# Reshaping a nanobody against a TonB C-terminal domain

The surface this nanobody covers is built from strands, loops and short helical stretches, and it mixes hydrophobic side chains with positively charged ones. It belongs to a TonB C-terminal domain-containing protein from Holophagaceae. All structures and binding outcomes here are computed, and none comes from an experiment.

Target sequence: MVGGTGKVMDFDFSQIKVKYQPPAPPYPPLAKIAKIQGTVVVEIVVGPDGVPTSAVAKEGPPQLRPTAEAYAMHWRFEPALVNGTPQYARFKLTMPFRLR

Starting nanobody: EVQLVESGGGLVQAGDSLRLSCTASGRSISRSVIAWFRQAPGKEREFVSVINLKSGKTDYADSVRGRFSISADSAKNTVYLQMNSLKPEDTAVYYCAVNFLFGDMVYFEEEDYQHWGQGTQVTVSS

Co-folded model of the target and the binder:
Amino acid sequence: MVGGTGKVMDFDFSQIKVKYQPPAPPYPPLAKIAKIQGTVVVEIVVGPDGVPTSAVAKEGPPQLRPTAEAYAMHWRFEPALVNGTPQYARFKLTMPFRLR
Amino acid sequence: EVQLVESGGGLVQAGDSLRLSCTASGRSISRSVIAWFRQAPGKEREFVSVINLKSGKTDYADSVRGRFSISADSAKNTVYLQMNSLKPEDTAVYYCAVNFLFGDMVYFEEEDYQHWGQGTQVTVSS
């Protein structure tokens, strides 16, 4: 059962205000050697305090997913508000990994 | 929610010019990557041009390099594609697309973009 303030609300990333986007992580070394590139789509859940509680890659090369998930967890966001009340927010981040 | 609306398409003759506009609403594009793609009938959608509005970096598909020019007016939340010396093979629906995760790079693949416009038809006569 999802309670009132514990309810996870779906948002589009364009509705989310980023407080802090950390520097891009180093390219995963084995993926770099193998020249594996692609875009990882990460589904992130952010708590009412703007701090990520989970990050799960839904699309993208398997070799890049752990790095994208870990990176997403270091992001910080402004609380997502519904009628002035902070919510748990679920949305997607589109993270290109390109060697150029 | 963000919306991208392309405009400026039409029917023109070979050698003519057109300027396409991609206007965003709901969110500023000032620190975004915006690209133009196109799809001709029966063909896959292909990259045309890209601009990173934070860094100013641009790039073009080889087939349009030297003929097309991408630019932006941040005050109008709009990106332009100036298309000169149009050819019948430029006939396509032109789409703009955005990635809001900023950095200094540009991106060439459809999967790199989060939101897409509905497209505007460009037809170059023969």

Numbering runs sequentially along each chain and follows no antibody scheme. Every replacement is in the binder, and each trial is compared with the working design, the best one so far.

## CDR3 and the target's C-terminal end

Trial 1. Binder G103 has no steady contact, while F108 packs on target R100. Does G103W/F108E weaken or strengthen association with the target?

Prediction: It strengthens it, and both replacements are kept. W103 packs on target A24, P25 and Y71 and hydrogen-bonds to Y71, while E108 makes no lasting contact. The indole plausibly covers an unused hydrophobic patch, though neither replacement is tested alone.

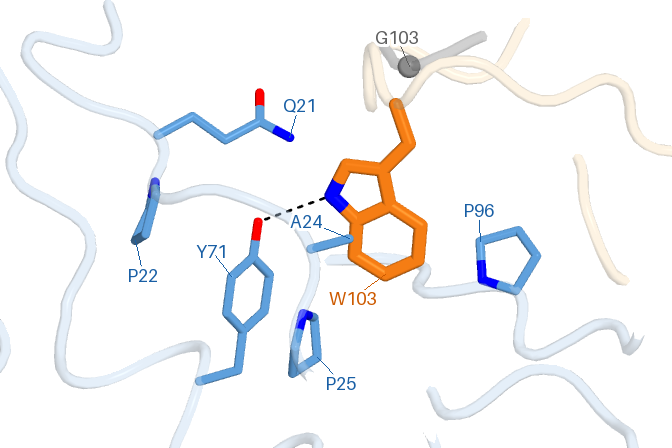
G103W near target A24, P25 and Y71, with the old side chain gray, the new one orange and target residues blue. In every panel, a dashed line is a polar contact in that particular model; the text counts only contacts that most of the models share.

Trial 2. Binder F100 rests on target F13, and M105 on target R98 and R100. Is F100L/M105Y something I'd regret ordering, binding-wise?

Prediction: Probably; binding gets much worse, and the pair is dropped. No reliable bound arrangement emerges. Leucine may be a poor substitute for ring-on-ring packing, or tyrosine may crowd the arginines.

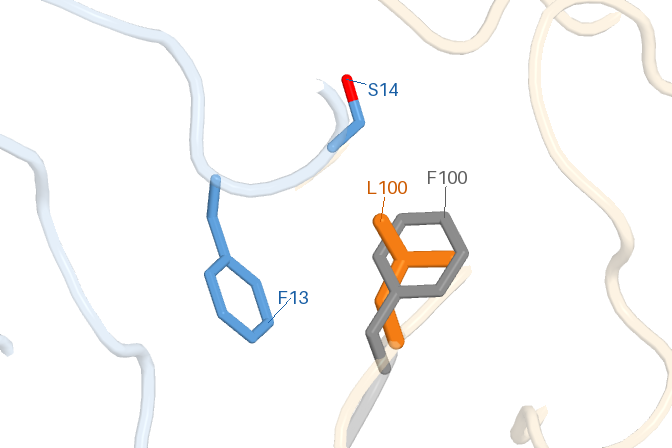
F100L beside target F13 and S14.

Trial 3. Binder E109 packs on target R98. E111 forms a salt bridge with that arginine, packs on target T39 and hydrogen-bonds to its backbone. If the working design acquires E109G/E111D, which way would binding move?

Prediction: Steeply downward, so neither is kept. The binder cannot be placed with confidence. Glycine removes a packing side chain, and aspartate keeps the charge but may lack glutamate's reach.

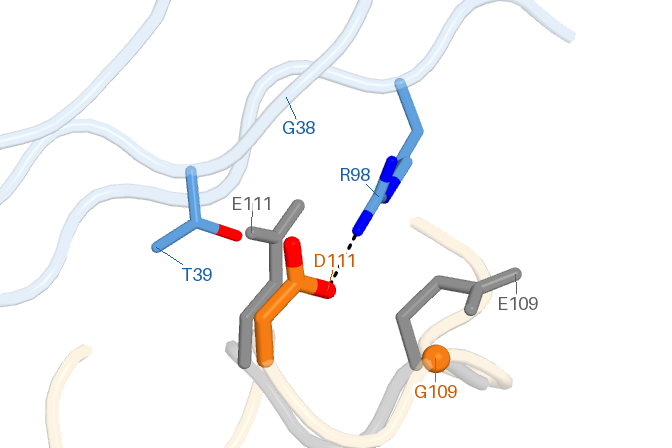
E109G and E111D near target G38, T39 and R98.

Trial 4. Binder N99 hydrogen-bonds to the backbone of target T94, and E111 holds target T39 and R98. Does N99R/E111I leave affinity intact?

Prediction: No, affinity drops sharply, and the variant is set aside. Its placement is uncertain. Isoleucine cannot form the salt bridge, and arginine adds bulk and positive charge facing an already basic surface; either could be responsible.

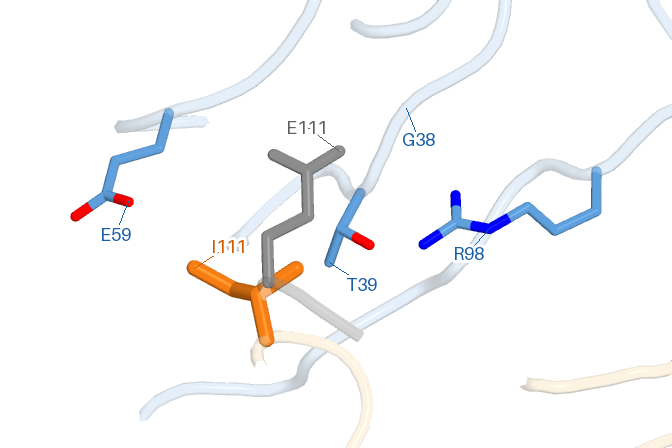
E111I near target G38, T39, E59 and R98.

## The base and middle of CDR3

Trial 5. Binder N99 still has its hydrogen bond to target T94. Say whether N99G raises binding.

Prediction: It does, by a large margin, and joins the working design. G99 has no steady contact, but the binder shifts on the target. F100 gains packing on target V18 and Q21. Binder V2 exchanges its earlier contacts with target S14 for a backbone-to-backbone hydrogen bond, and R27 releases target F13. Glycine's small size and flexibility probably let CDR3 settle into a better fit.

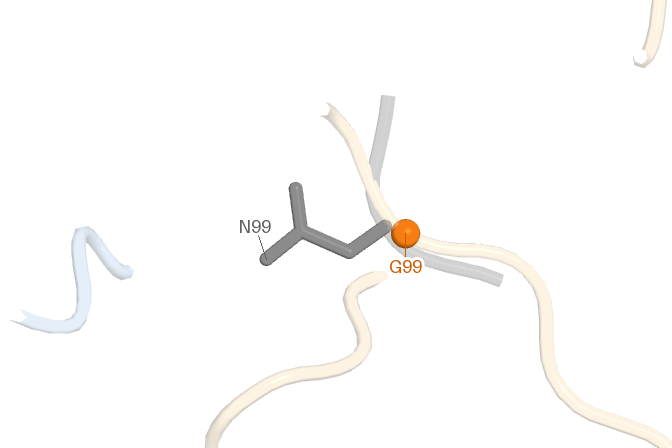
N99G, with the old binder laid onto the new pose and no target residue close enough to draw.

Trial 6. Binder F102 now sits against target Y71, W75, M95 and P96, and E111 hydrogen-bonds to target T39. Does F102H/E111D tighten or loosen the association?

Prediction: It loosens it greatly and is not adopted. No dependable complex is found. Histidine brings a smaller, polar ring to a hydrophobic patch, though the shortened acid may also contribute.

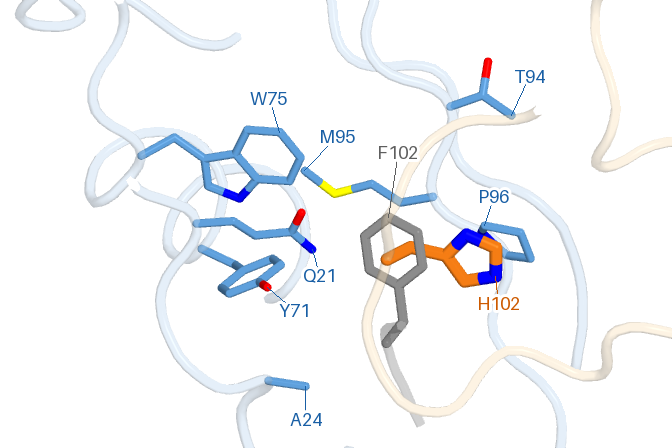
F102H among target Y71, W75, M95 and P96.

Trial 7. Binder L101 hydrogen-bonds through its backbone to target Q21, and E111 still bonds to target T39. Would I regret ordering L101M/E111D?

Prediction: Probably; binding is far weaker, and the working design stands. The binding geometry is again unresolved. E111D recurs in the variants that lose a clear placement, which makes it a suspect, but it is never tried alone.

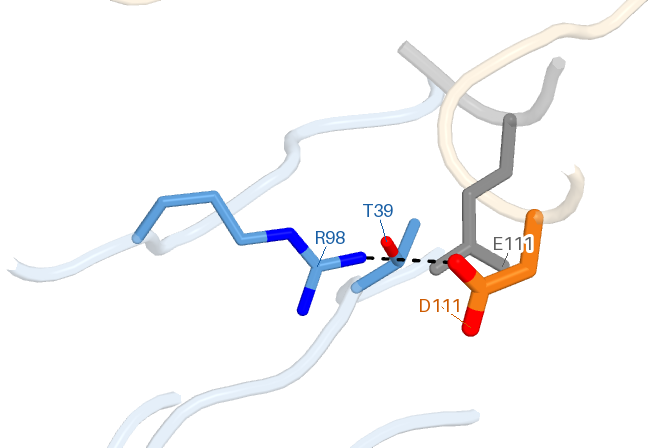
E111D near target T39 and R98.

Trial 8. Binder M105 packs on target P96 and R98. Were the working design to acquire M105G, where would binding go?

Prediction: Downward, most likely, so methionine stays. G105 only grazes target R98 and R100, and binder E109 loses its packing on R98. Removing the side chain appears to give up contact with nothing gained in return.

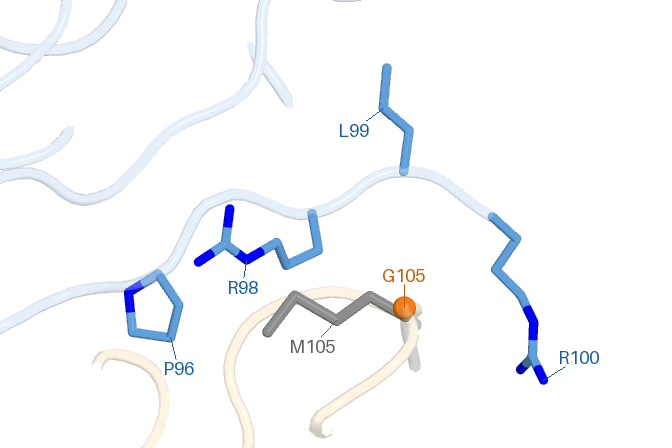
M105G near target P96, R98, L99 and R100.

Trial 9. Binder F100 packs on target F13, V18, Q21 and W75. W103 lies against target A24, P25, Y27 and F97 and hydrogen-bonds to the backbone of P96. Does affinity survive F100W/W103M?

Prediction: No, it falls a long way, and the pair is discarded. No convincing complex forms in the model. Tryptophan may be too large at 100, while methionine at 103 lacks both the indole's broad face and its hydrogen-bond donor.

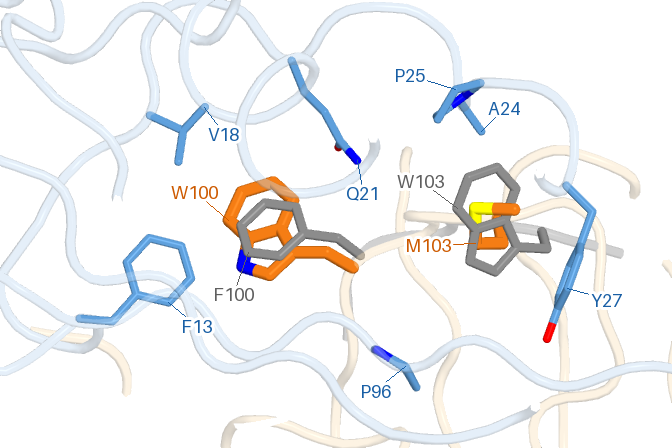
F100W and W103M near target F13, V18, Q21, A24, P25, Y27 and P96.

## The CDR3 residues around target Y71, W75 and P96

Trial 10. Binder F102 touches target Y71, W75, M95 and P96. Say whether F102M raises binding.

Prediction: It doesn't; it lowers it greatly and is not kept. M102 retains target Y71, M95 and P96 but misses W75. Binder E1 gains packing on target Q15, and E111 a salt bridge with target R98, without making up the loss. Hydrophobicity alone seems insufficient here, and a flat ring probably fits better.

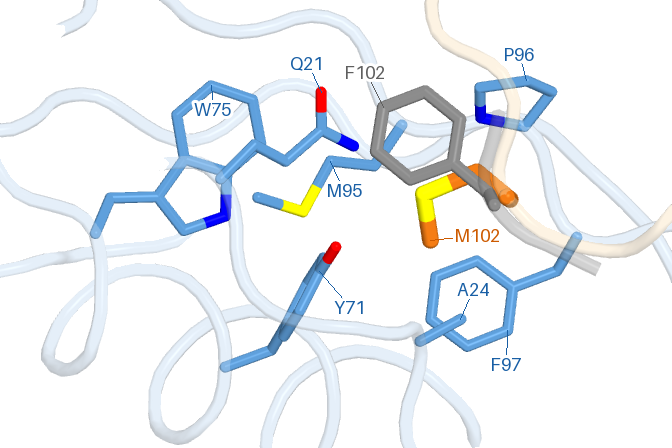
F102M among target Y71, W75, M95 and P96.

Trial 11. Binder F102 remains in that hydrophobic patch. Does F102D weaken or strengthen the association?

Prediction: It weakens it severely, so phenylalanine stays. The binder shifts, D102 merely brushes target Q21, and F100 loses target V18, Q21 and W75. New packing, including binder L101 on target M95 and Y107 on target P96, does not compensate. The cost of burying a charge likely keeps aspartate out of the patch.

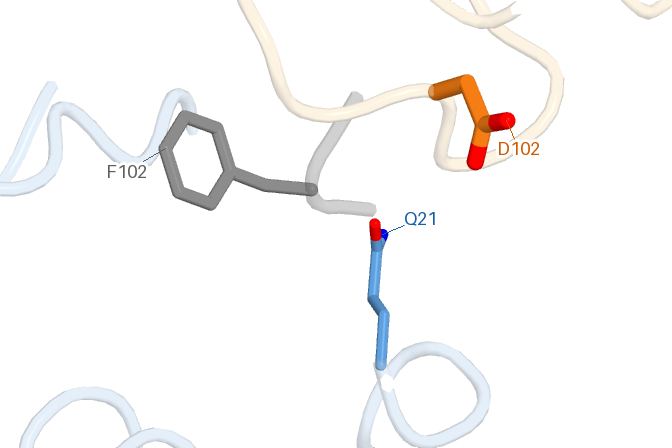
F102D near target Q21, with the old binder laid onto the new pose.

Trial 12. With binder F102 on the same four target residues, is F102Q an order I'd regret?

Prediction: Probably; binding is much poorer, and the working design is unchanged. No trustworthy placement results. Glutamine is uncharged, but its polar amide presumably cannot replace the ring's nonpolar packing.

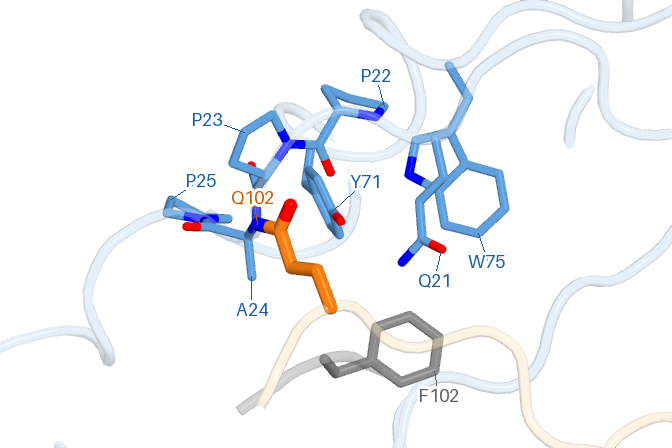
F102Q near target Q21, A24, Y71 and W75, with the variant laid onto the earlier design's pose.

Trial 13. Binder L101 has its backbone hydrogen bond to target Q21, and M105 packs on target P96 and R98. If the working design takes on L101G/M105G, which way would binding move?

Prediction: Upward, and both are carried forward. G101 has no steady contact, and G105 just skims target R98, L99 and R100. Binder F100 trades target V18 for L93, F102 gains target A24, and V2 packs on target S14, while E111 loses a hydrogen bond to target T39. Since M105G alone lowers predicted binding, L101G makes the difference, at least alongside G105. It may free the loop to seat its aromatic rings better.

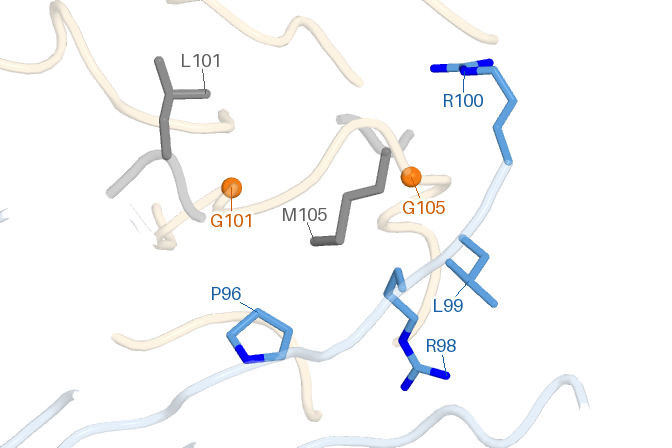
L101G and M105G, with target P96, R98, L99 and R100 drawn.

## CDR1 and the CDR3 contacts

Trial 14. In CDR1, binder G26 lightly touches target K17, and R31 hydrogen-bonds to the backbone of target Q21. Does G26A/R31Q leave affinity intact?

Prediction: No, it drops steeply, and neither is kept. Both new residues lack steady contacts. Binder F102 also loses target A24, Q114 loses target L93, and the salt bridge from D104 to target R100 breaks. A lost R31 anchor or a stiffer CDR1 could be unsettling the wider interface.

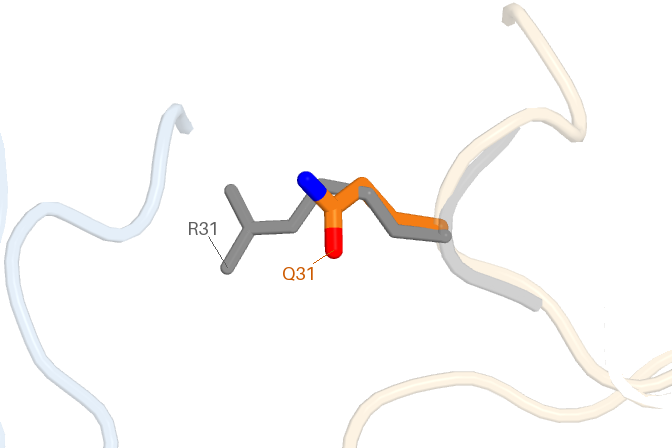
R31Q, with the old binder laid onto the new pose and no target residue close enough to draw.

Trial 15. Binder G26 grazes target K17, and G105 grazes target R98, L99 and R100. Say whether G26Q/G105N raises binding.

Prediction: It doesn't; it lowers it greatly, so both glycines remain. Q26 still only grazes K17, while N105 hydrogen-bonds to the backbone of target R98. Binder F100, G101 and E108 gain contacts too, and K57 moves away from the like charge of target R100. However, W103 loses target P25 and D104 loses its salt bridge. These mixed changes do not readily explain so large a fall.

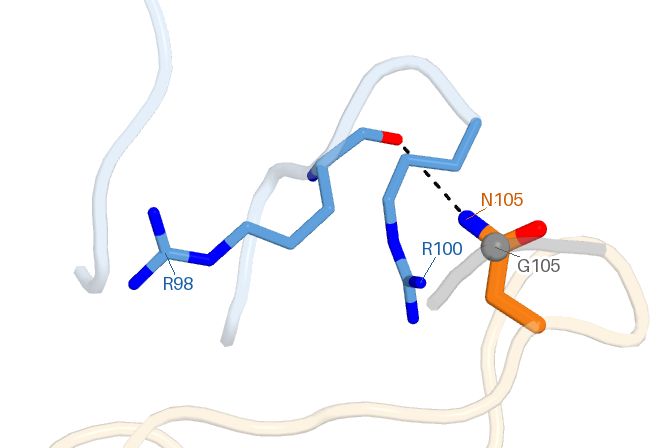
G105N near target R98 and R100, with the old binder laid onto the new pose.

Trial 16. Binder R31 bonds to the backbone of target Q21, and F102 packs on target A24, Y71, W75, M95 and P96. Does R31D/F102Y strengthen or weaken the association?

Prediction: It weakens it greatly and is dropped. D31 makes no lasting contact. Y102 keeps the packing except on A24 and adds a hydrogen bond to the backbone of target T94. Losing R31 may be the cause, as in trial 14, but the cost of burying a hydroxyl cannot be excluded.

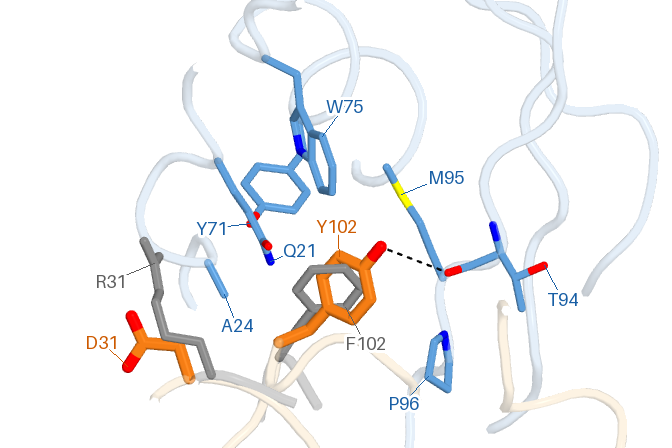
R31D and F102Y, with target Q21, Y71, W75, T94, M95 and P96 drawn.

Trial 17. Binder G105 lies lightly against target R98, L99 and R100. D112 hydrogen-bonds to target T39, packs on P96 and R98, and forms a salt bridge with R98. Would I regret ordering G105F/D112R?

Prediction: Probably; binding is far worse, and the pair is not taken up. The binder has no well-defined placement. R112 would turn attraction to target R98 into repulsion, and phenylalanine may crowd the loop.

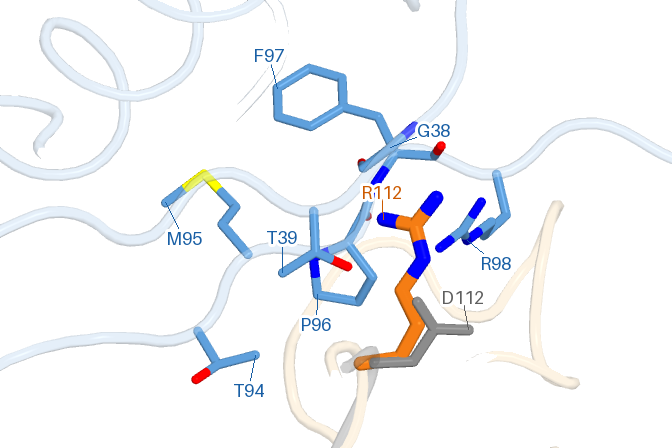
D112R near target T39, P96 and R98, with the variant laid onto the earlier design's pose.

## The whole interface

The best design is the one from trial 13, carrying N99G/L101G/G103W/M105G/F108E. It is predicted to bind far better than the starting nanobody, with a confidently modelled interface.

Final nanobody: EVQLVESGGGLVQAGDSLRLSCTASGRSISRSVIAWFRQAPGKEREFVSVINLKSGKTDYADSVRGRFSISADSAKNTVYLQMNSLKPEDTAVYYCAVGFGFWDGVYEEEEDYQHWGQGTQVTVSS

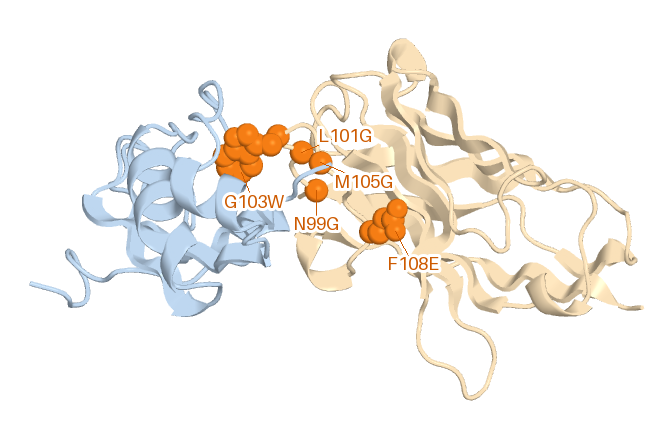
The final complex, with the target pale blue, the binder pale orange and the side chains that differ from the start as orange spheres.

The predictions favor three aromatic residues in CDR3. Binder F100 covers target F13, Q21, W75 and L93; F102 covers A24, Y71, W75, M95 and P96; and W103 covers A24, P25, Y27 and F97. The evidence is clearest at 102, where methionine, aspartate and glutamine each sharply reduce predicted binding.

Around these rings, the predictions favor glycine at 99, and at 101 together with 105, probably because it lets the loop settle. Glycine at 105 is unfavorable while L101 remains.

The target's arginines appear to want acidic partners: binder E111 and D112 at target R98 and T39, and D104 at target R100. In CDR1, the predictions favor keeping G26 and R31, the latter reaching the backbone of target Q21. Shortening or removing the acid at 111, reversing the charge at 112, and replacing G26 or R31 are best avoided, although each is tested only in combination with another replacement.